# Editing a minibinder against a bacterial Imm11 family protein

The site on this bacterial Imm11 family protein posed a mixed chemical problem. Aromatic rings, which favor nonpolar cover, lay among acidic and basic side chains, which need water or a polar partner. A binder had to accommodate both. All structures and outcomes here were computed rather than measured.

Target sequence: MNYYELYPKYERSLFFFFNKEKSNISGFEFTKGKKIKLANTLYYKVEKIDSYLDEYDYLPVSSGPPLVSKKFKEQFNDLEKEHQMQFFNTVIEDEKENCNNNFFALNILNIILCLDKERSIFEEENYYGVKYLKIKKLYILPNKLVDHKIIRLEEDDDKIIVTEEFKKRCISARLKGLDFVPEGYSIYTDI

Starting binder, 63 residues: MKKLTFKEVIKILKKMDRFGNPSKFSWKEVLDMIIYVLKNIEDEEEKENLKEAYNHVKEKLKK

The binder's first helix initially lay against target F28, Y127, Y128, V130 and Y132, with salt bridges to E125, D157 and D158. The following loop reached target S62, and the third helix also met Y128. A script chose the edits, each applied to the incumbent, the best design so far.

## N49H

In silico, the N49H variant's affinity declined relative to the incumbent. Binder N49, in the third helix, had rested against target Y128. With histidine, the complex could not be modelled reliably, so no contacts explained the decline. The edit was dropped.

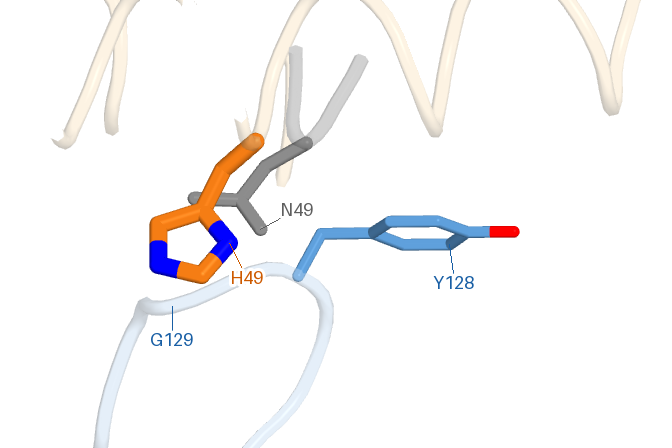
N49H near target Y128 and G129, with the old side chain gray, the new one orange and target residues blue. Dashes in these pictures mark polar contacts in a single prediction; the text follows the consensus of the predictions, so the two can differ.

## S23T

S23T was a predicted regression from the incumbent and was discarded. Binder S23, in the loop after the first helix, had hydrogen-bonded to the backbone of target S62. Threonine keeps the hydroxyl but adds a methyl branch, which may have crowded the turn. No dependable structure emerged to check this.

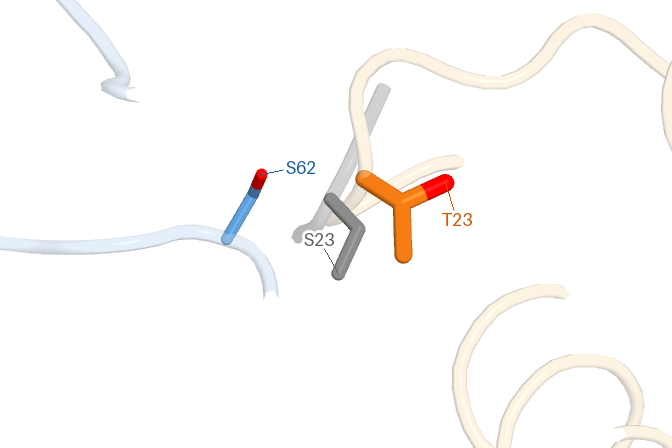
S23T beside target S62, with the variant laid onto the earlier design's pose.

## K2I

K2I strengthened modelled binding and became the incumbent. Near the binder's N-terminus, lysine had touched target E29 without a salt bridge, whereas isoleucine lay against target S26. Elsewhere, binder E8 paired with target K32, binder K11 met target F28, and binder F25 met target K20. A compact nonpolar side chain may have helped the whole binder settle.

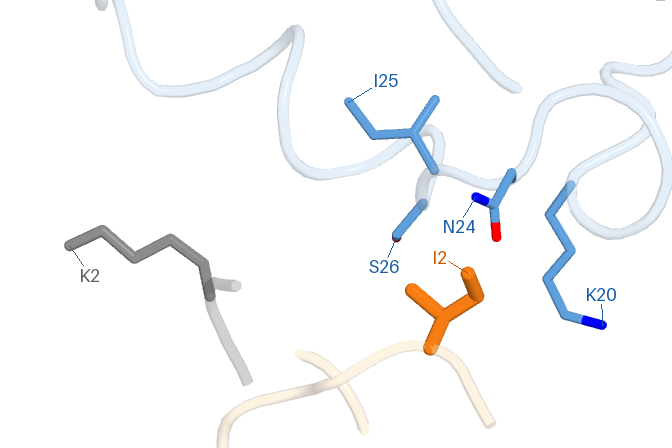
K2I near target K20, N24, I25 and S26, with the old binder laid onto the new pose.

## L4Q+E8K

Predicted affinity fell steeply with L4Q+E8K, and neither edit was kept. Binder L4 had only grazed target S26, while E8, in the first helix, had formed a salt bridge with target K32. The candidate had no trustworthy docking arrangement. Putting lysine opposite lysine was a plausible cause, but the loss of leucine could not be excluded.

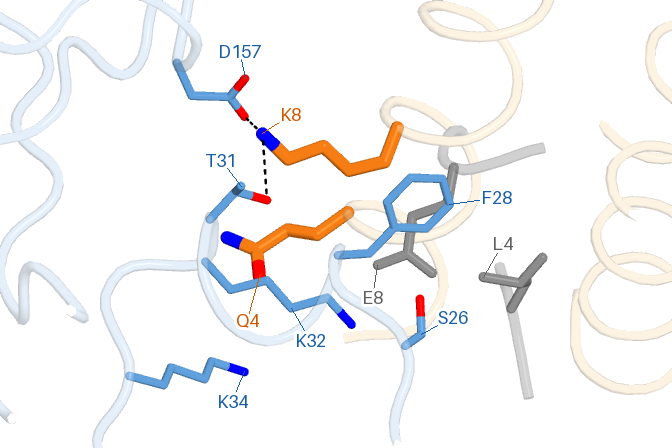
L4Q+E8K near target S26, F28, K32 and D157.

## R18K

R18K was a step down in computed binding, so arginine stayed. Binder R18, in the first helix, had bridged to target E125, hydrogen-bonded to Y132 and lain against Y127. Lysine retained only the Y127 contact, and the three additional contacts gained with K2I disappeared. Charge alone seemed insufficient, perhaps because lysine lacks arginine's reach and broad hydrogen-bonding end group.

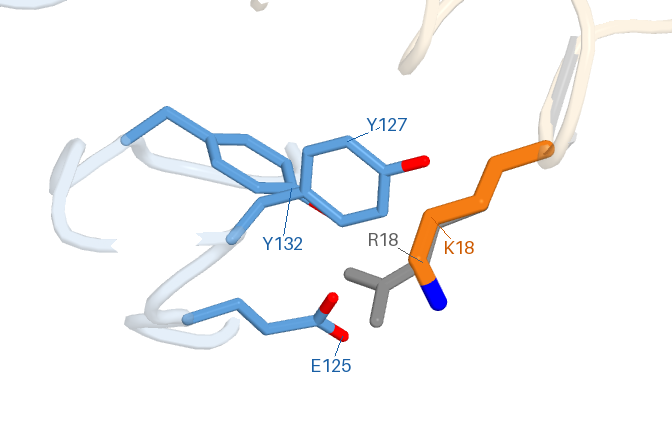
R18K near target E125, Y127 and Y132, with the old binder laid onto the new pose.

## K7Y

K7Y greatly weakened predicted binding and was set aside. Both side chains touched target V130 from the first helix, but with tyrosine the binder shifted. Binder F19 and K24 picked up target Y188 and F15, respectively. Meanwhile, binder E8 lost target K32, I12 lost target F28, and K24 lost target F17. The ring may have been too bulky for the original fit.

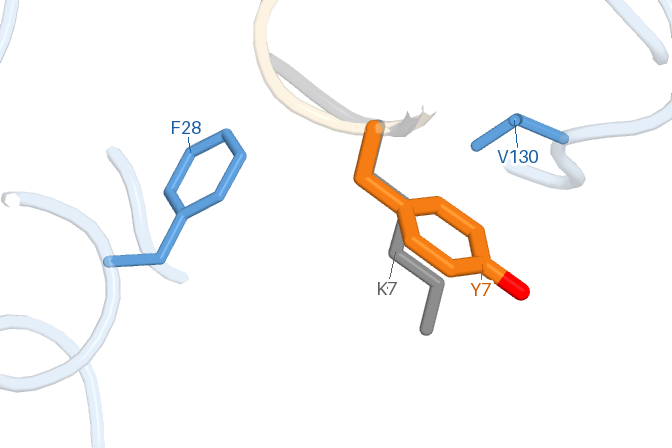
K7Y near target F28 and V130, with the old binder laid onto the new pose.

## L4Y

With L4Y, computed affinity improved, making K2I+L4Y the incumbent. Leucine in the binder's N-terminal loop had scarcely reached target S26, while tyrosine lay against both S26 and F28. The longer aromatic side chain probably covered nonpolar surface that leucine had left open.

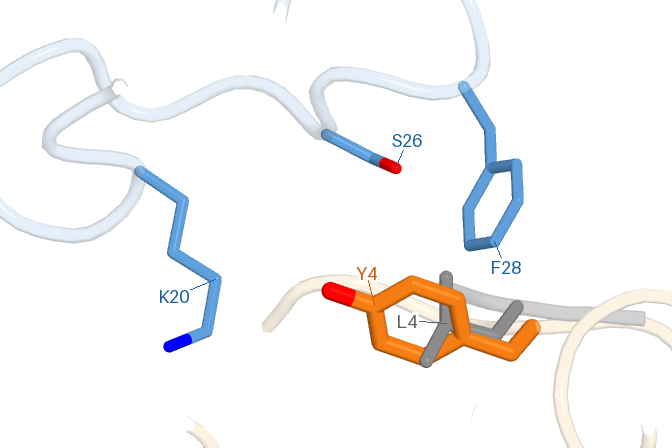
L4Y near target K20, S26 and F28.

## R18E+P22K

R18E+P22K was a large predicted setback and was not retained. Glutamate held none of binder R18's contacts with target E125, Y127 and Y132, and would be expected to repel E125. In the following loop, P22 had sat against target S62, whereas lysine only brushed F15, F17 and S62. Despite new contacts elsewhere, binder D17 left target Y127, and salt bridges to target K20 and K32 broke. Either edit could have contributed.

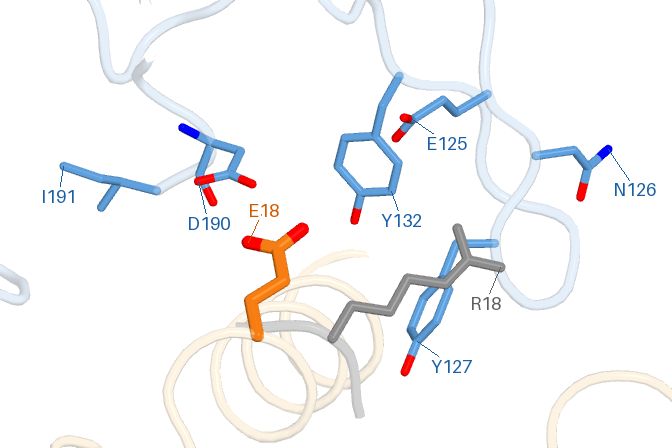
The R18E edit of this pair, near target E125, Y127 and Y132.

## P22K

P22K alone sharply weakened modelled binding and was dropped. Lysine gave up proline's contact with target S62 and only skimmed F15 and F17. Binder Y4 and K11 gained contacts, but binder R18 lost target Y127 and Y132, and binder E29 lost its salt bridge to target K20. Proline restricts the backbone, so it may have held the loop and adjoining helix end in position.

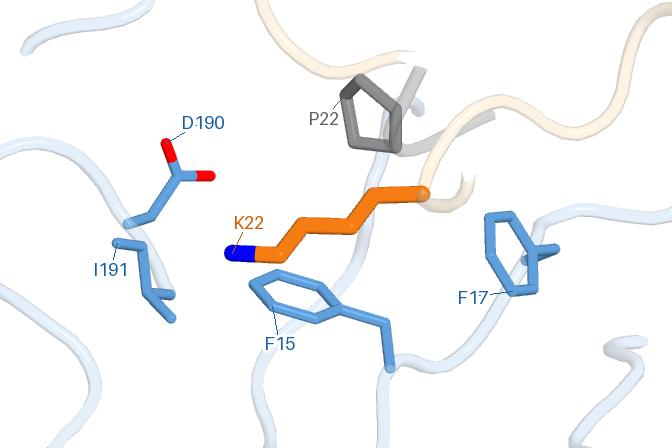
P22K near target F15, F17, D190 and I191, with the old binder laid onto the new pose.

## A53Y

The A53Y variant's predicted affinity fell far below the incumbent's, and alanine stayed. Binder A53, in the third helix, had presented its methyl group to target Y128. Tyrosine yielded no credible complex, so the explanation remained an inference: there was probably little room beside the target's ring.

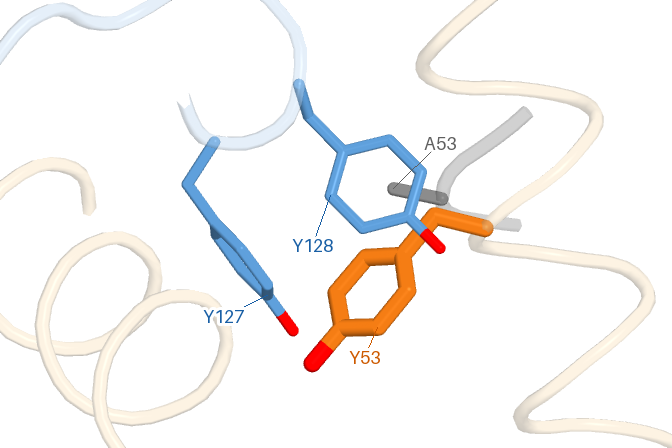
A53Y near target Y127 and Y128, with the variant laid onto the earlier design's pose.

## K14R+P22K

K14R+P22K marked a major regression in computed binding and was rejected. Arginine kept binder K14's contacts with target Y127 and Y132 and added a salt bridge to E125. However, K22 left target S62 and only grazed F17. Binder D17 and R18 lost target Y127, and R18 also lost E125. P22K had done comparable damage alone, so the result said little about K14R.

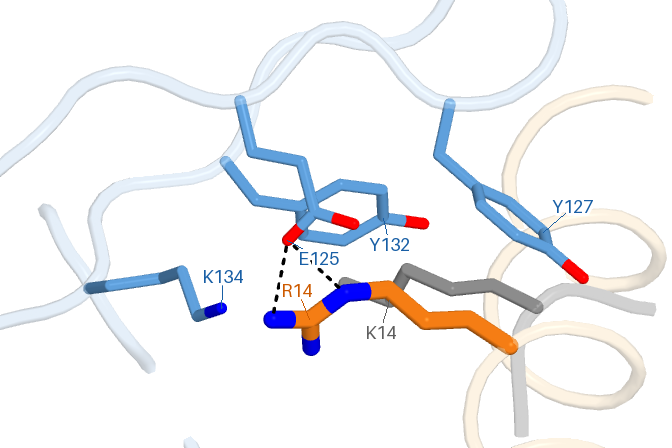
The K14R edit of this pair, near target E125, Y127, Y132 and K134.

## A53T

A53T greatly weakened predicted binding and was also discarded. Alanine's contact with target Y128 gave way to an uncertain model of the complex. Threonine is much smaller than tyrosine, but it branches near the backbone and favors helices less than alanine does. Both substitutions were consistent with a tight space.

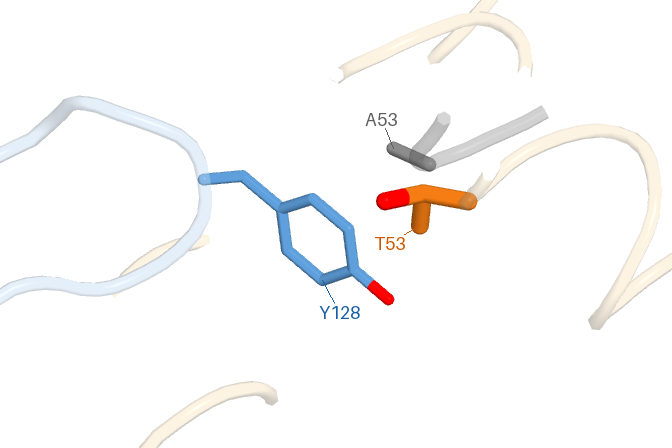
A53T beside target Y128, with the variant laid onto the earlier design's pose.

## E8Y

In silico, affinity dropped heavily with E8Y, so glutamate was retained. Binder E8 had touched target F28 and paired with K32, despite lying near the like charge of target E29. The variant could not be placed with confidence. Both candidates that removed this acid fared badly, suggesting that its salt bridge outweighed the nearby repulsion.

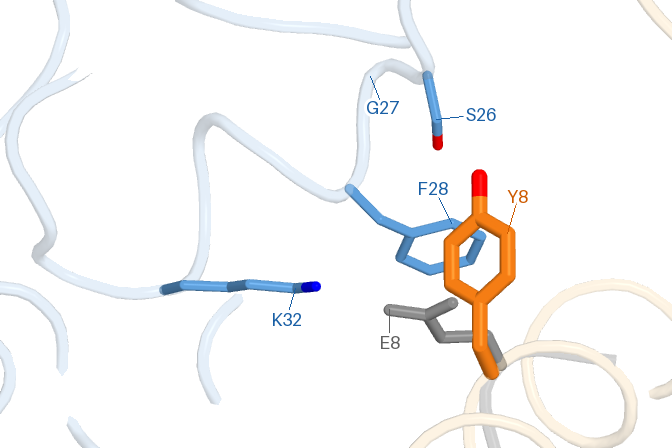
E8Y near target S26, G27, F28 and K32, with the variant laid onto the earlier design's pose.

## K14R+K15R

K14R+K15R was a predicted improvement, and both edits joined the incumbent. In the first helix, R14 added a salt bridge to target E125 while keeping Y127 and Y132, and R15 preserved lysine's bridge to target D158. Binder K11 gained a backbone hydrogen bond to target Y132, while binder R18 lost its hydrogen bond to that residue. Arginine's flat, charged end plausibly suited acids bordered by rings, but neither edit was tested alone.

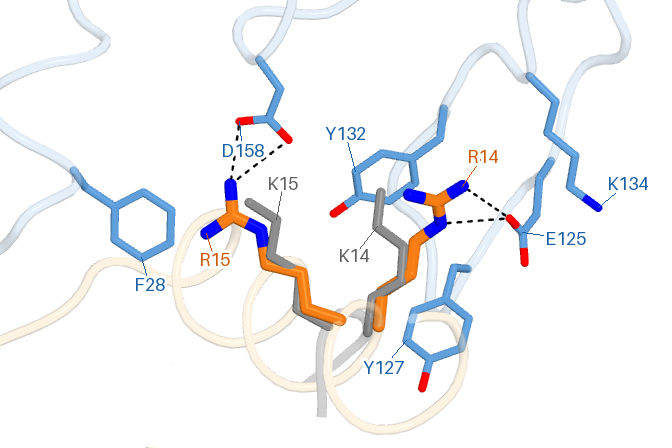
K14R+K15R near target E125, Y127, Y132 and D158.

## N49H+K63Q

N49H+K63Q left modelled binding about as it was, and the incumbent stood. H49 kept asparagine's contact with target Y128 and added G129. Neither residue at the binder's C-terminal position 63 engaged the target steadily. N49H had been unfavorable earlier, but both the background and the accompanying edit now differed, and the contacts did not explain the discrepancy.

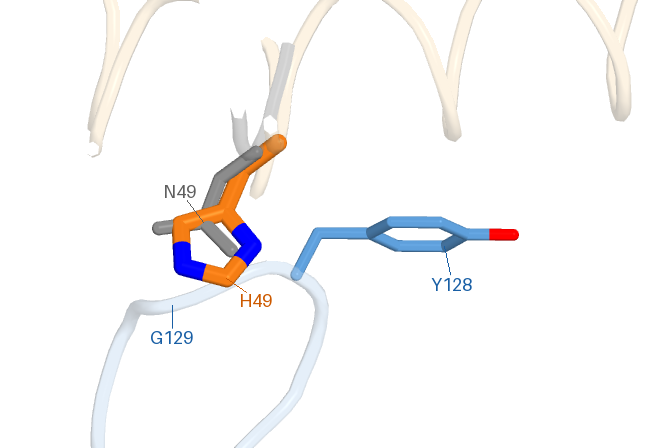
The N49H edit of this pair, beside target Y128 and G129.

## P22K+N40I

Computed affinity declined sharply with P22K+N40I, and neither edit advanced. In this incumbent, binder P22 made a backbone hydrogen bond to target S62, whereas lysine lay against target F15 instead. Position 40, in the second helix, had no lasting target contact with either residue. Binder D17 and R18 again lost target Y127, and R18 lost E125, pointing to P22K as the likely cause.

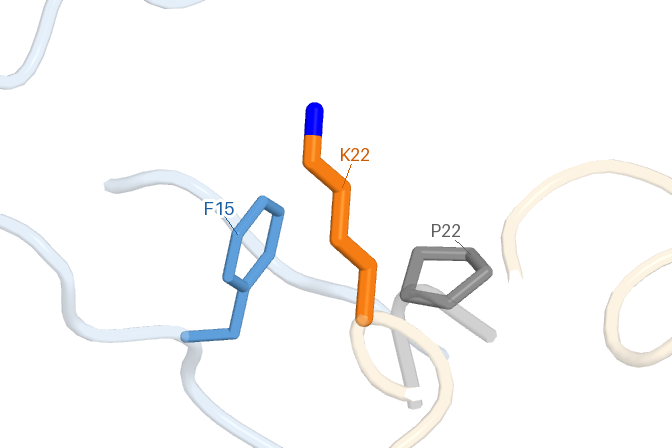
The P22K edit of this pair, beside target F15, with the old binder laid onto the new pose.

## P22K+K28Q

P22K+K28Q fell well short of the incumbent in predicted binding and was dropped. Binder position 28, in the second helix, made no consistent target contact before or after. K22 touched target F15 and kept the backbone hydrogen bond to S62, while binder K24 gained a hydrogen bond to the backbone of target F18. Yet the same D17 and R18 contacts vanished, suggesting that proline's shape mattered beyond its bond to S62.

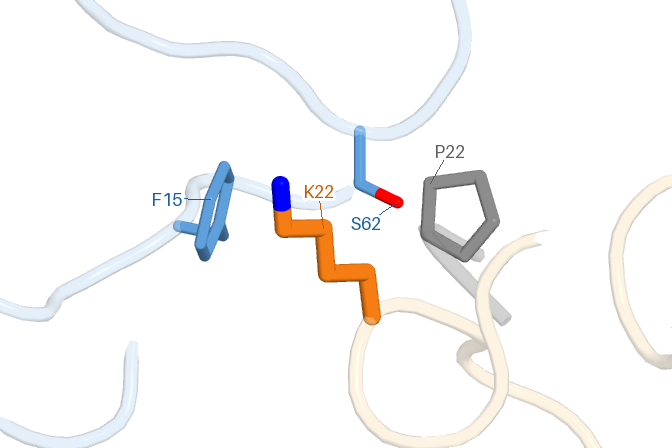
The P22K edit of this pair, near target F15 and S62, with the old binder laid onto the new pose.

## The final design

The best design carried K2I+L4Y+K14R+K15R. Its interface was modelled with confidence, and its predicted binding was far better than the starting binder's.

Final sequence: MIKYTFKEVIKILRRMDRFGNPSKFSWKEVLDMIIYVLKNIEDEEEKENLKEAYNHVKEKLKK

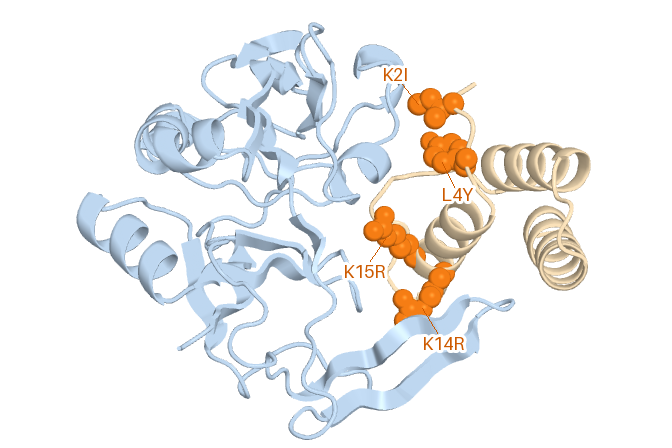
The final complex, with the target pale blue, the binder pale orange and side chains that differ from the start as orange spheres.

## What this target wants from a binder

The predictions favored nonpolar cover from the binder's N-terminus, with I2 against target K20, I25 and S26, and aromatic Y4 against target F28. Binder F6, I10, I12 and L13 supplied further nonpolar contact across target F28, Y127, Y128 and V130, and binder D17 hydrogen-bonded to Y127, although these positions were never varied.

The favored charges were an acid at binder position 8 facing target K32, and basic side chains facing the target's acids: K11 at D157 and D158, R15 at D158, and R14 and R18 at E125. Arginine outperformed lysine at 18, while at 14 and 15 it was supported only as a pair.

The predictions also favored proline at binder position 22 and serine at 23 near target S62, and alanine at 53, which met target Y128 alongside binder N49, E52 and H56. They argued against tyrosine at 7, losing the acid at 8 or the arginine at 18, lysine at 22, threonine at 23, and larger side chains at 53.